Mutating a nanobody against the YjcQ protein

The target is the YjcQ protein: MNIKDQLRKNKFIKNNGAVIRAINLLRTDYVNLVDVTAALEPQIAENEALDSLNYLLEGGYIRLVKIRSEQAVECIGDDYTQLAGKLTAKGIQLVNGAIEDPCIDL

The starting nanobody, numbered sequentially along its chain, is: QVQLQESGGGLVQAGGSLRLSCAASAAISSDYAMGWYRQAPGKERAAAAAATSSGVSFAADSVKGRFTISRDNAKNTVYLQMNSLKPEDTAVYYCAAYDILDGASSYWGQGTQVTVSS

Predicted starting complex, target first:
């Protein structure tokens, strides 16, 4: 693995931590995903934040709903601006250190 | 070492307003979000509002439209303007600073009591 690939892997791992910490700011409420991506710019680009959001969703650390209907969704899809996220119990265990994920730097 | 000091709490009638201030003893890195958390009697501490250094703000649904967070980076201070107060807003309000990018240690104030009488 070359140095560029290693830097991308390290950035992804750090980004995952930053994204889950941003969602954890309101732990008990849903956070609009547009606010998550805006809060992390410019240090984390929008596409990088979306990549991390997808990882956290597939890992079971967050759940997503549509803002208007509060209907649960299983994927981010094409338009994340209509979505909000919240930590699952597994996500809370992760941020509290009860479990670990080698791809998340907390 | 940064210390956070809250002020502006007190007793207020329902429908009234209060403005909380939180001063940091030194400049806080732009990587930190700053916010207000509250703990009502018999309940867990919950976020009320938070803001990044770039001005992105977050607010709990229970306070949206009534509470406004603002941040003055030059003064190392964050404010919470609380309008249309209700008895259920009665709580100890804590100021906190969190490093959301790198996960460094957080800082917490000692808390200020807000009591809303009916």
């Amino acid at each position: 693995m070359n140095i560029k690939d290693q830097l991308r892997k390290n950035k992804f791992i750090k980004n995952n931590g930053a994204v889950i910490r941003a969602i954890n700011l309101l732990r008990t409420d849903y956070v609009n995903l547009v606010d998550v991506t805006a809060a992390l710019e410019p240090q984390i680009a929008e596409n990088e934040a979306l990549d991390s959001l997808n990882y956290l969703l597939e890992g079971g650390y967050i759940r997503l709903v549509k803002i208007r209907s509060e209907q649960a969704v299983e994927c981010i899809g094409d338009d994340y601006t209509q979505l909000a996220g919240k930590l699952t119990a597994k996500g809370i265990q992760l941020v509290n250190g009860a479990i670990e994920d080698p791809c998340i730097d907390l | 070492q940064v210390q956070l000091q809250e002020s502006g709490g007190g007793l207020v009638q329902a429908g009234g307003s209060l403005r909380l201030s939180c001063a940091a003893s030194a400049a806080i890195s732009s990587d930190y979000a700053m916010g207000w958390y509250r703990q009502a009697p018999g309940k867990e501490r919950a976020a009320a509002a938070a803001a990044t250094s770039s001005g992105v703000s977050f607010a709990a649904d229970s306070v949206k439209g009534r509470f406004t967070i603002s941040r003055d980076n030059a003064k190392n201070t964050v404010y919470l303007q609380m309008n249309s107060l209700k008895p259920e807003d009665t709580a100890v309000y804590y100021c906190a600073a969190y490093d959301i990018l790198d996960g460094a240690s957080s800082y917490w104030g000692q808390g200020t009591q807000v009591t809303v009488s009916s």

Every structure and outcome here comes from computed predictions of the interface, not from measurement.

Q: The binder's CDR3 residue I100 lies against target R21, L25 and L40, with a backbone hydrogen bond to R21, while D102 grazes target K14 and R21. What do I100L and D102E do together?

A: Predicted affinity rises, and this mutant becomes the reference, the design on which further mutants are built and judged. L100 keeps the old contacts and adds target A22, and E102 forms a salt bridge with K14. Leucine's shape, glutamate's longer reach or both may help.

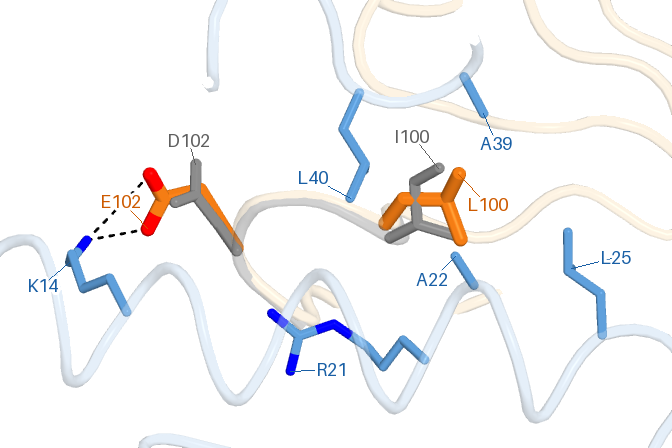
I100L and D102E beside target K14, R21, A22, L25 and L40, with old side chains gray, new ones orange and target residues blue. Each close-up shows one of several predicted models, with close polar atoms joined by dashes; a bond that most other predictions lack is treated as absent in the text.

Q: In CDR2, T52 rests on target A39, while L100 sits among target R21, A22, L25 and L40. What follows from T52N with L100P?

A: Predicted affinity falls sharply, so the reference stands. No reliable binding arrangement emerges. Proline restricts the backbone and could disturb its bond to R21, but T52N may also contribute.

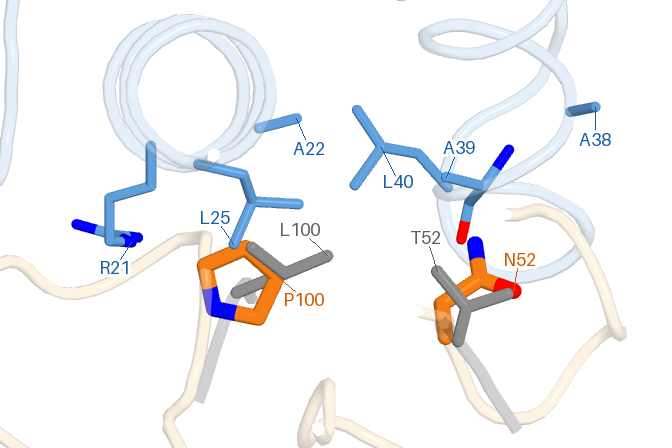
T52N and L100P overlaid on the reference pose, near target R21, L25, A39 and L40.

Q: CDR2's V56 touches target D35, A38 and A39. How does V56D fare alongside L100M, which replaces the leucine facing target L25 and L40?

A: There is a large fall in predicted affinity, and neither mutation is kept. The binder cannot be placed with confidence, though repulsion between the new aspartate and target D35 is a plausible cause.

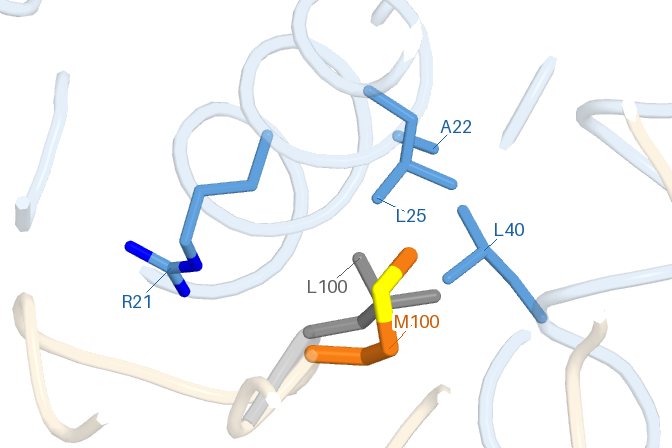
L100M overlaid on the reference pose, with target R21, A22, L25 and L40.

Q: What happens when L100F alone puts an aromatic ring where leucine meets target R21, A22, L25 and L40?

A: Predicted affinity falls, and leucine stays. F100 keeps the same partners, but framework Y37 loses its hydrogen bond to the target L25 backbone. Binder A47 shifts from target L26 to L25, and binder F58 also leaves L26. The bulkier ring probably nudges the binder out of position.

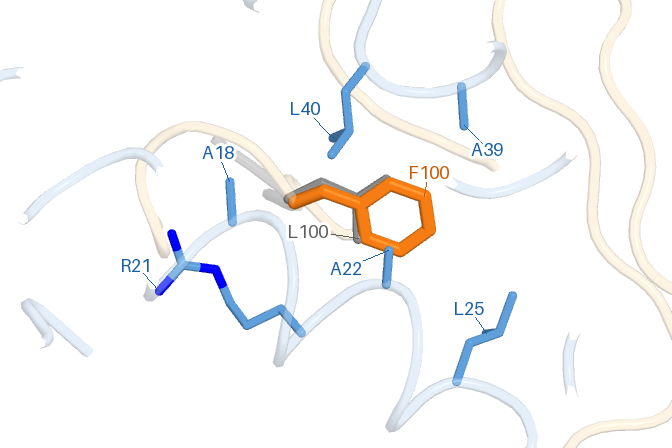
L100F among target R21, A22, L25 and L40.

Q: In CDR2, S54 only brushes target A38, as S57 does target D35. What comes of S54N with S57T?

A: The pair raises predicted affinity and joins the reference. N54 hydrogen-bonds to the target backbone at A38, A39 and E41 and leans on A39, while T57 remains peripheral. An amide engaging the end of a target helix seems the likelier cause, although neither mutation is tested alone.

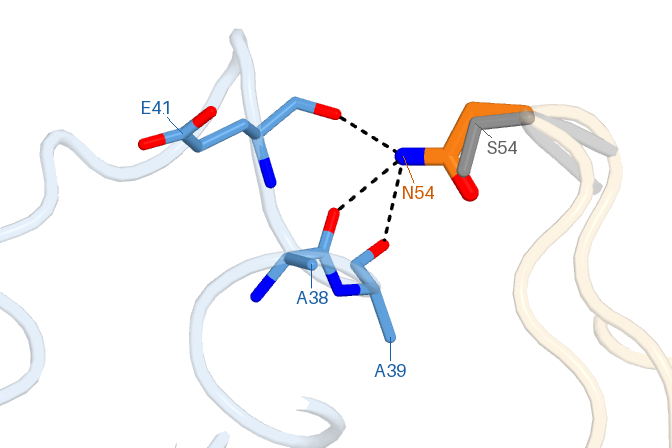
S54N beside target A38, A39 and E41.

Q: Binder V56 sits against the target helix at D35, A38 and A39. What is the effect of V56Y?

A: Predicted affinity falls steeply, so valine remains. Y56 keeps those neighbors and even adds a hydrogen bond to D35, so the contacts do not explain the loss.

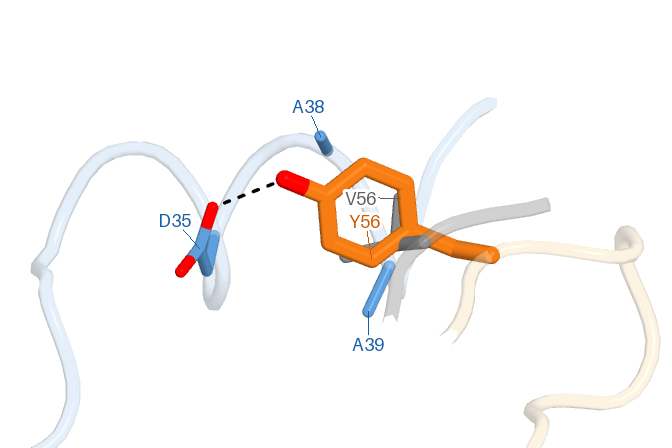
V56Y with target D35, A38 and A39.

Q: CDR2's F58 spans target L25, L26, V31, D35 and A39. CDR3's L101 touches target Q43 and I44, and its backbone bonds to target R21. What do F58Y and L101I bring?

A: Predicted affinity is about level, and the reference is retained. Y58 loses D35, I101 adds target L40, and binder N54 loses its hydrogen bond to A39. These conservative mutations may each matter little, or may offset one another.

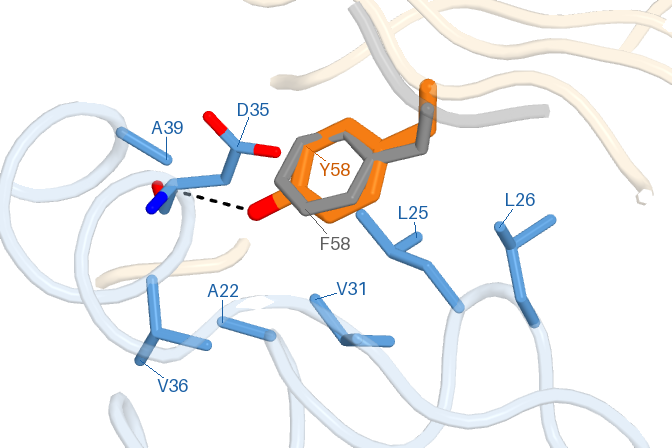
F58Y among target L25, L26, V31, D35 and A39.

Q: Binder N54 bonds to the target backbone at A38, A39 and E41, and L100 now contacts target R21, L25 and L40. How does N54S with L100M compare?

A: It lowers predicted affinity and is dropped. S54 merely skims A38, so the lost hydrogen bonds are a likely cost. M100 keeps its backbone bond but trades packing against R21 for target A22, and binder Y98 gains L25. Since methionine permits a stable modelled pose here, V56D looks the likelier problem in the earlier pair.

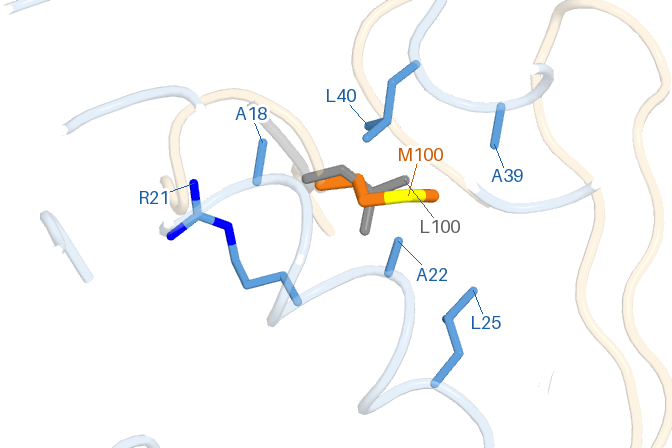
L100M near target R21, A22, L25 and L40.

Q: Binder T52 contacts target A39. What does T52L do by itself?

A: Predicted affinity falls, leaving the reference unchanged. L52 still meets A39 and binder L100 regains target A22, so no lost contact accounts for it. Space beside the helix may be too tight for leucine.

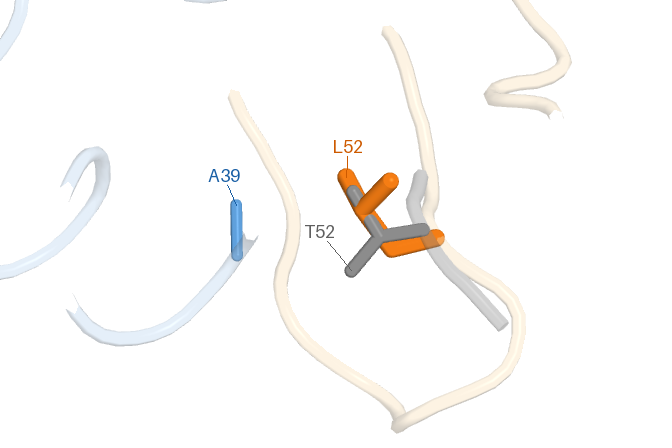
T52L next to target A39.

Q: Binder L101 lies against target loop residues Q43 and I44. What results from L101W?

A: Predicted affinity hardly moves, and leucine is kept. W101 preserves the old contacts and adds target A18 and L40, while binder L100 loses L40. The position appears roomy, with the ring partly taking over its neighbor's role.

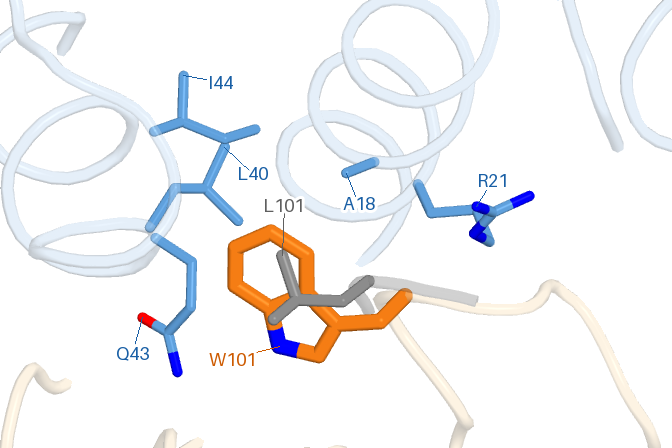
L101W with target A18, R21, L40, Q43 and I44.

Q: In CDR1, S29 has no consistent contact with the target. How does S29F fare?

A: Predicted affinity rises, and F29 enters the reference. It makes no lasting target contact either, although binder L100 picks up target A22. An indirect effect on loop shape is possible, but the contacts leave the cause unclear.

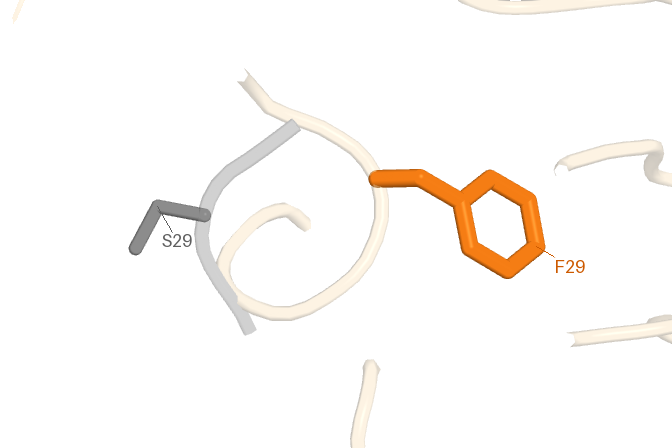
S29F with the old binder overlaid on the new pose and no target residue close enough to draw.

Q: Binder T52 touches target A39, and CDR3's Y98 now hydrogen-bonds to target R27. What happens with T52S and Y98I?

A: This mutant raises predicted affinity and becomes the reference. S52 still meets A39, whereas I98 gives up the hydrogen bond and only grazes target L25. A preference for a small residue at 52 would fit the T52L result, but either mutation could be responsible.

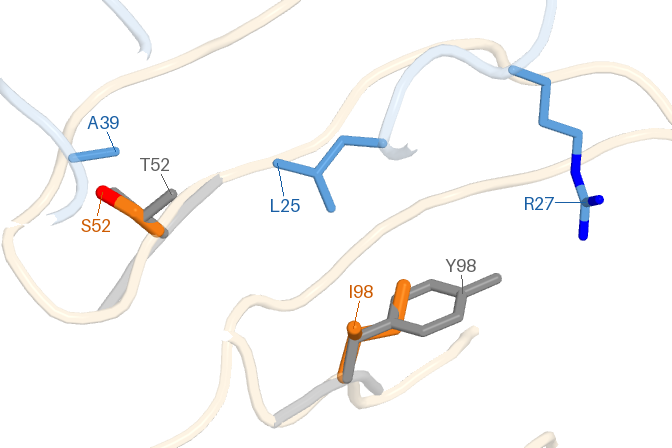
T52S and Y98I near target L25, R27 and A39.

Q: Binder V56 covers target D35, A38 and A39, and F58 covers target L25, L26, V31, D35 and A39. What do V56N and F58Q do?

A: Predicted affinity falls, and both are discarded. N56 loses D35, and Q58 retains only L26 and D35. Binder A33 and I98 gain L25, while binder Y37 loses target R27. Polar amides probably cover this largely hydrophobic patch less well.

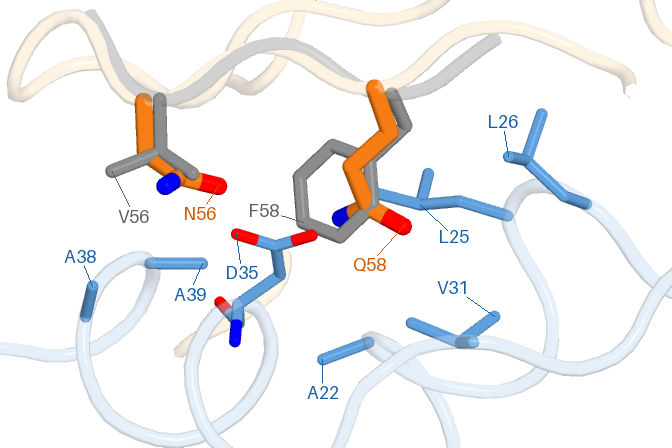
V56N and F58Q among target L25, L26, V31, D35, A38 and A39.

Q: Binder N54 bonds to the target backbone at A38 and E41, and L101 adjoins target Q43 and I44. What is the result of N54L with L101E?

A: The fall in predicted affinity is large, and the reference holds. The model finds no dependable pose. Leucine cannot make the amide's hydrogen bonds, and glutamate would bring charge beside I44, so either may be at fault.

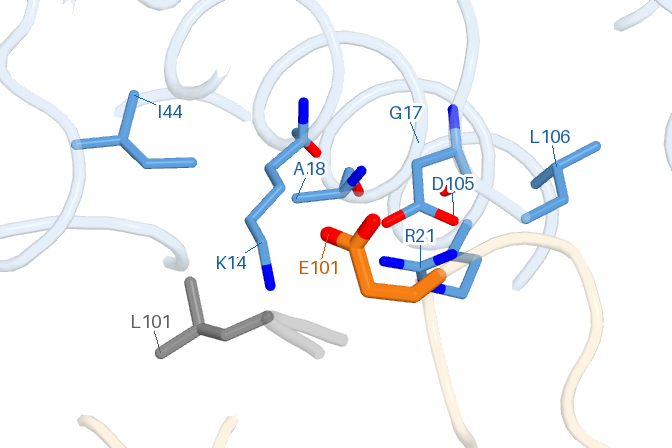
L101E overlaid on the reference pose, near target K14, A18, R21 and I44.

Q: Binder L100 nestles among target R21, A22, L25 and L40. What does L100K change?

A: Predicted affinity falls far, so leucine stays. K100 keeps the backbone bond to R21 and adds a hydrogen bond to the target A39 backbone, but the packing disappears, as does binder Y37's contact with target R27. A positive charge seems ill suited to a hydrophobic site next to arginine.

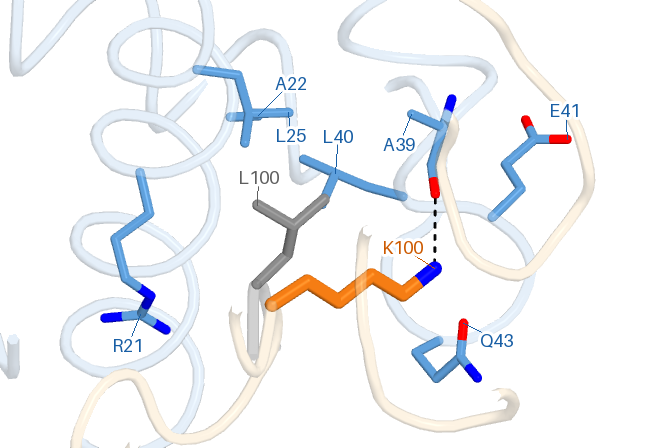
L100K with target R21, A22, L25, A39 and L40.

Q: Binder V56 meets target D35, A38 and A39, and the backbone of CDR3's D99 bonds to target R21. How do V56I and D99G fare?

A: Together they lower predicted affinity and are set aside. I56 keeps valine's partners and binder I98 gains target L25, but G99 and binder L101 lose their bonds to R21, and binder E102 loses its salt bridge to target K14. Glycine may loosen CDR3, though V56I cannot be cleared.

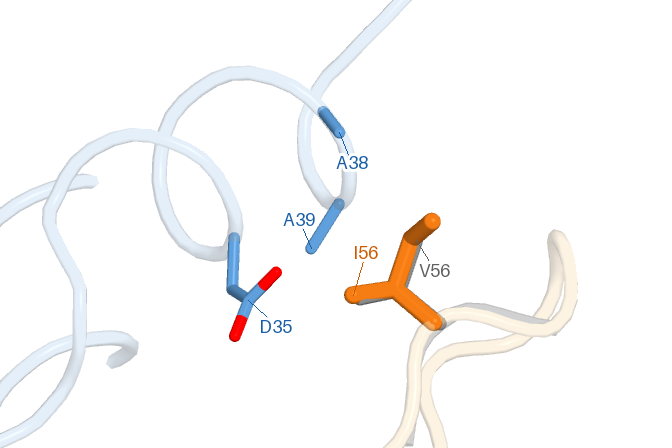
V56I beside target D35, A38 and A39.

Q: Binder D99 engages target R21 through its backbone. What does D99H do?

A: Predicted affinity is essentially unchanged, and aspartate remains. H99 keeps the bond, and binder E102 adds its own backbone bond to R21. Backbone shape probably matters more here than charge.

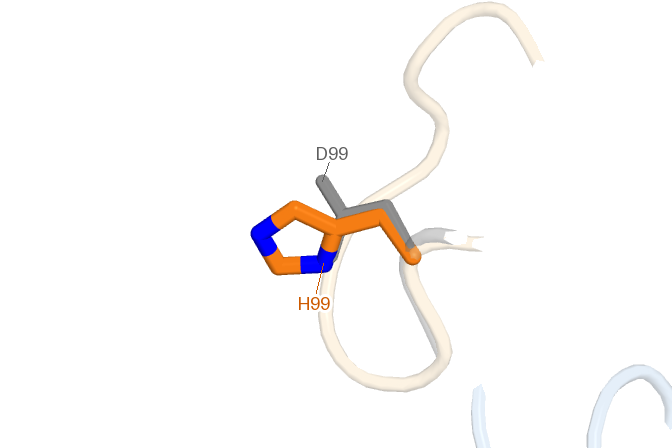
D99H, with no target residue close enough to draw.

The best design carries S29F, T52S, S54N, S57T, Y98I, I100L and D102E, with a confidently modelled interface and predicted affinity far above the start: QVQLQESGGGLVQAGGSLRLSCAASAAIFSDYAMGWYRQAPGKERAAAAAASSNGVTFAADSVKGRFTISRDNAKNTVYLQMNSLKPEDTAVYYCAAIDLLEGASSYWGQGTQVTVSS

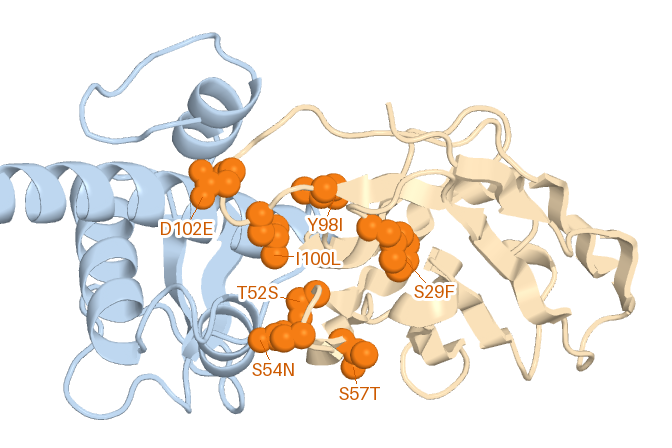
The final complex, with the target pale blue, the binder pale orange and side chains that differ from the start as orange spheres.

The predictions favor a CDR3 whose backbone at 99 to 101 hydrogen-bonds to target R21, with leucine at 100 against target A22, L25 and L40, and glutamate at 102 reaching target K14. Binder position 101 accepts varied hydrophobic side chains. Phenylalanine at 29 helps without steady target contact.

In CDR2 they favor a small residue at 52, asparagine at 54 for the target backbone, compact valine at 56, and an aromatic ring at 58 over target L25, L26 and V31. Framework Y37 and A47 support this by meeting target L25 and L26.

They disfavor phenylalanine or lysine at binder position 100, tyrosine at 56 and leucine at 52. With less certainty, because the mutations come in pairs, they also argue against proline at 100, glycine at 99, acidic residues at 56 or 101, amides at 56 and 58, and replacing N54.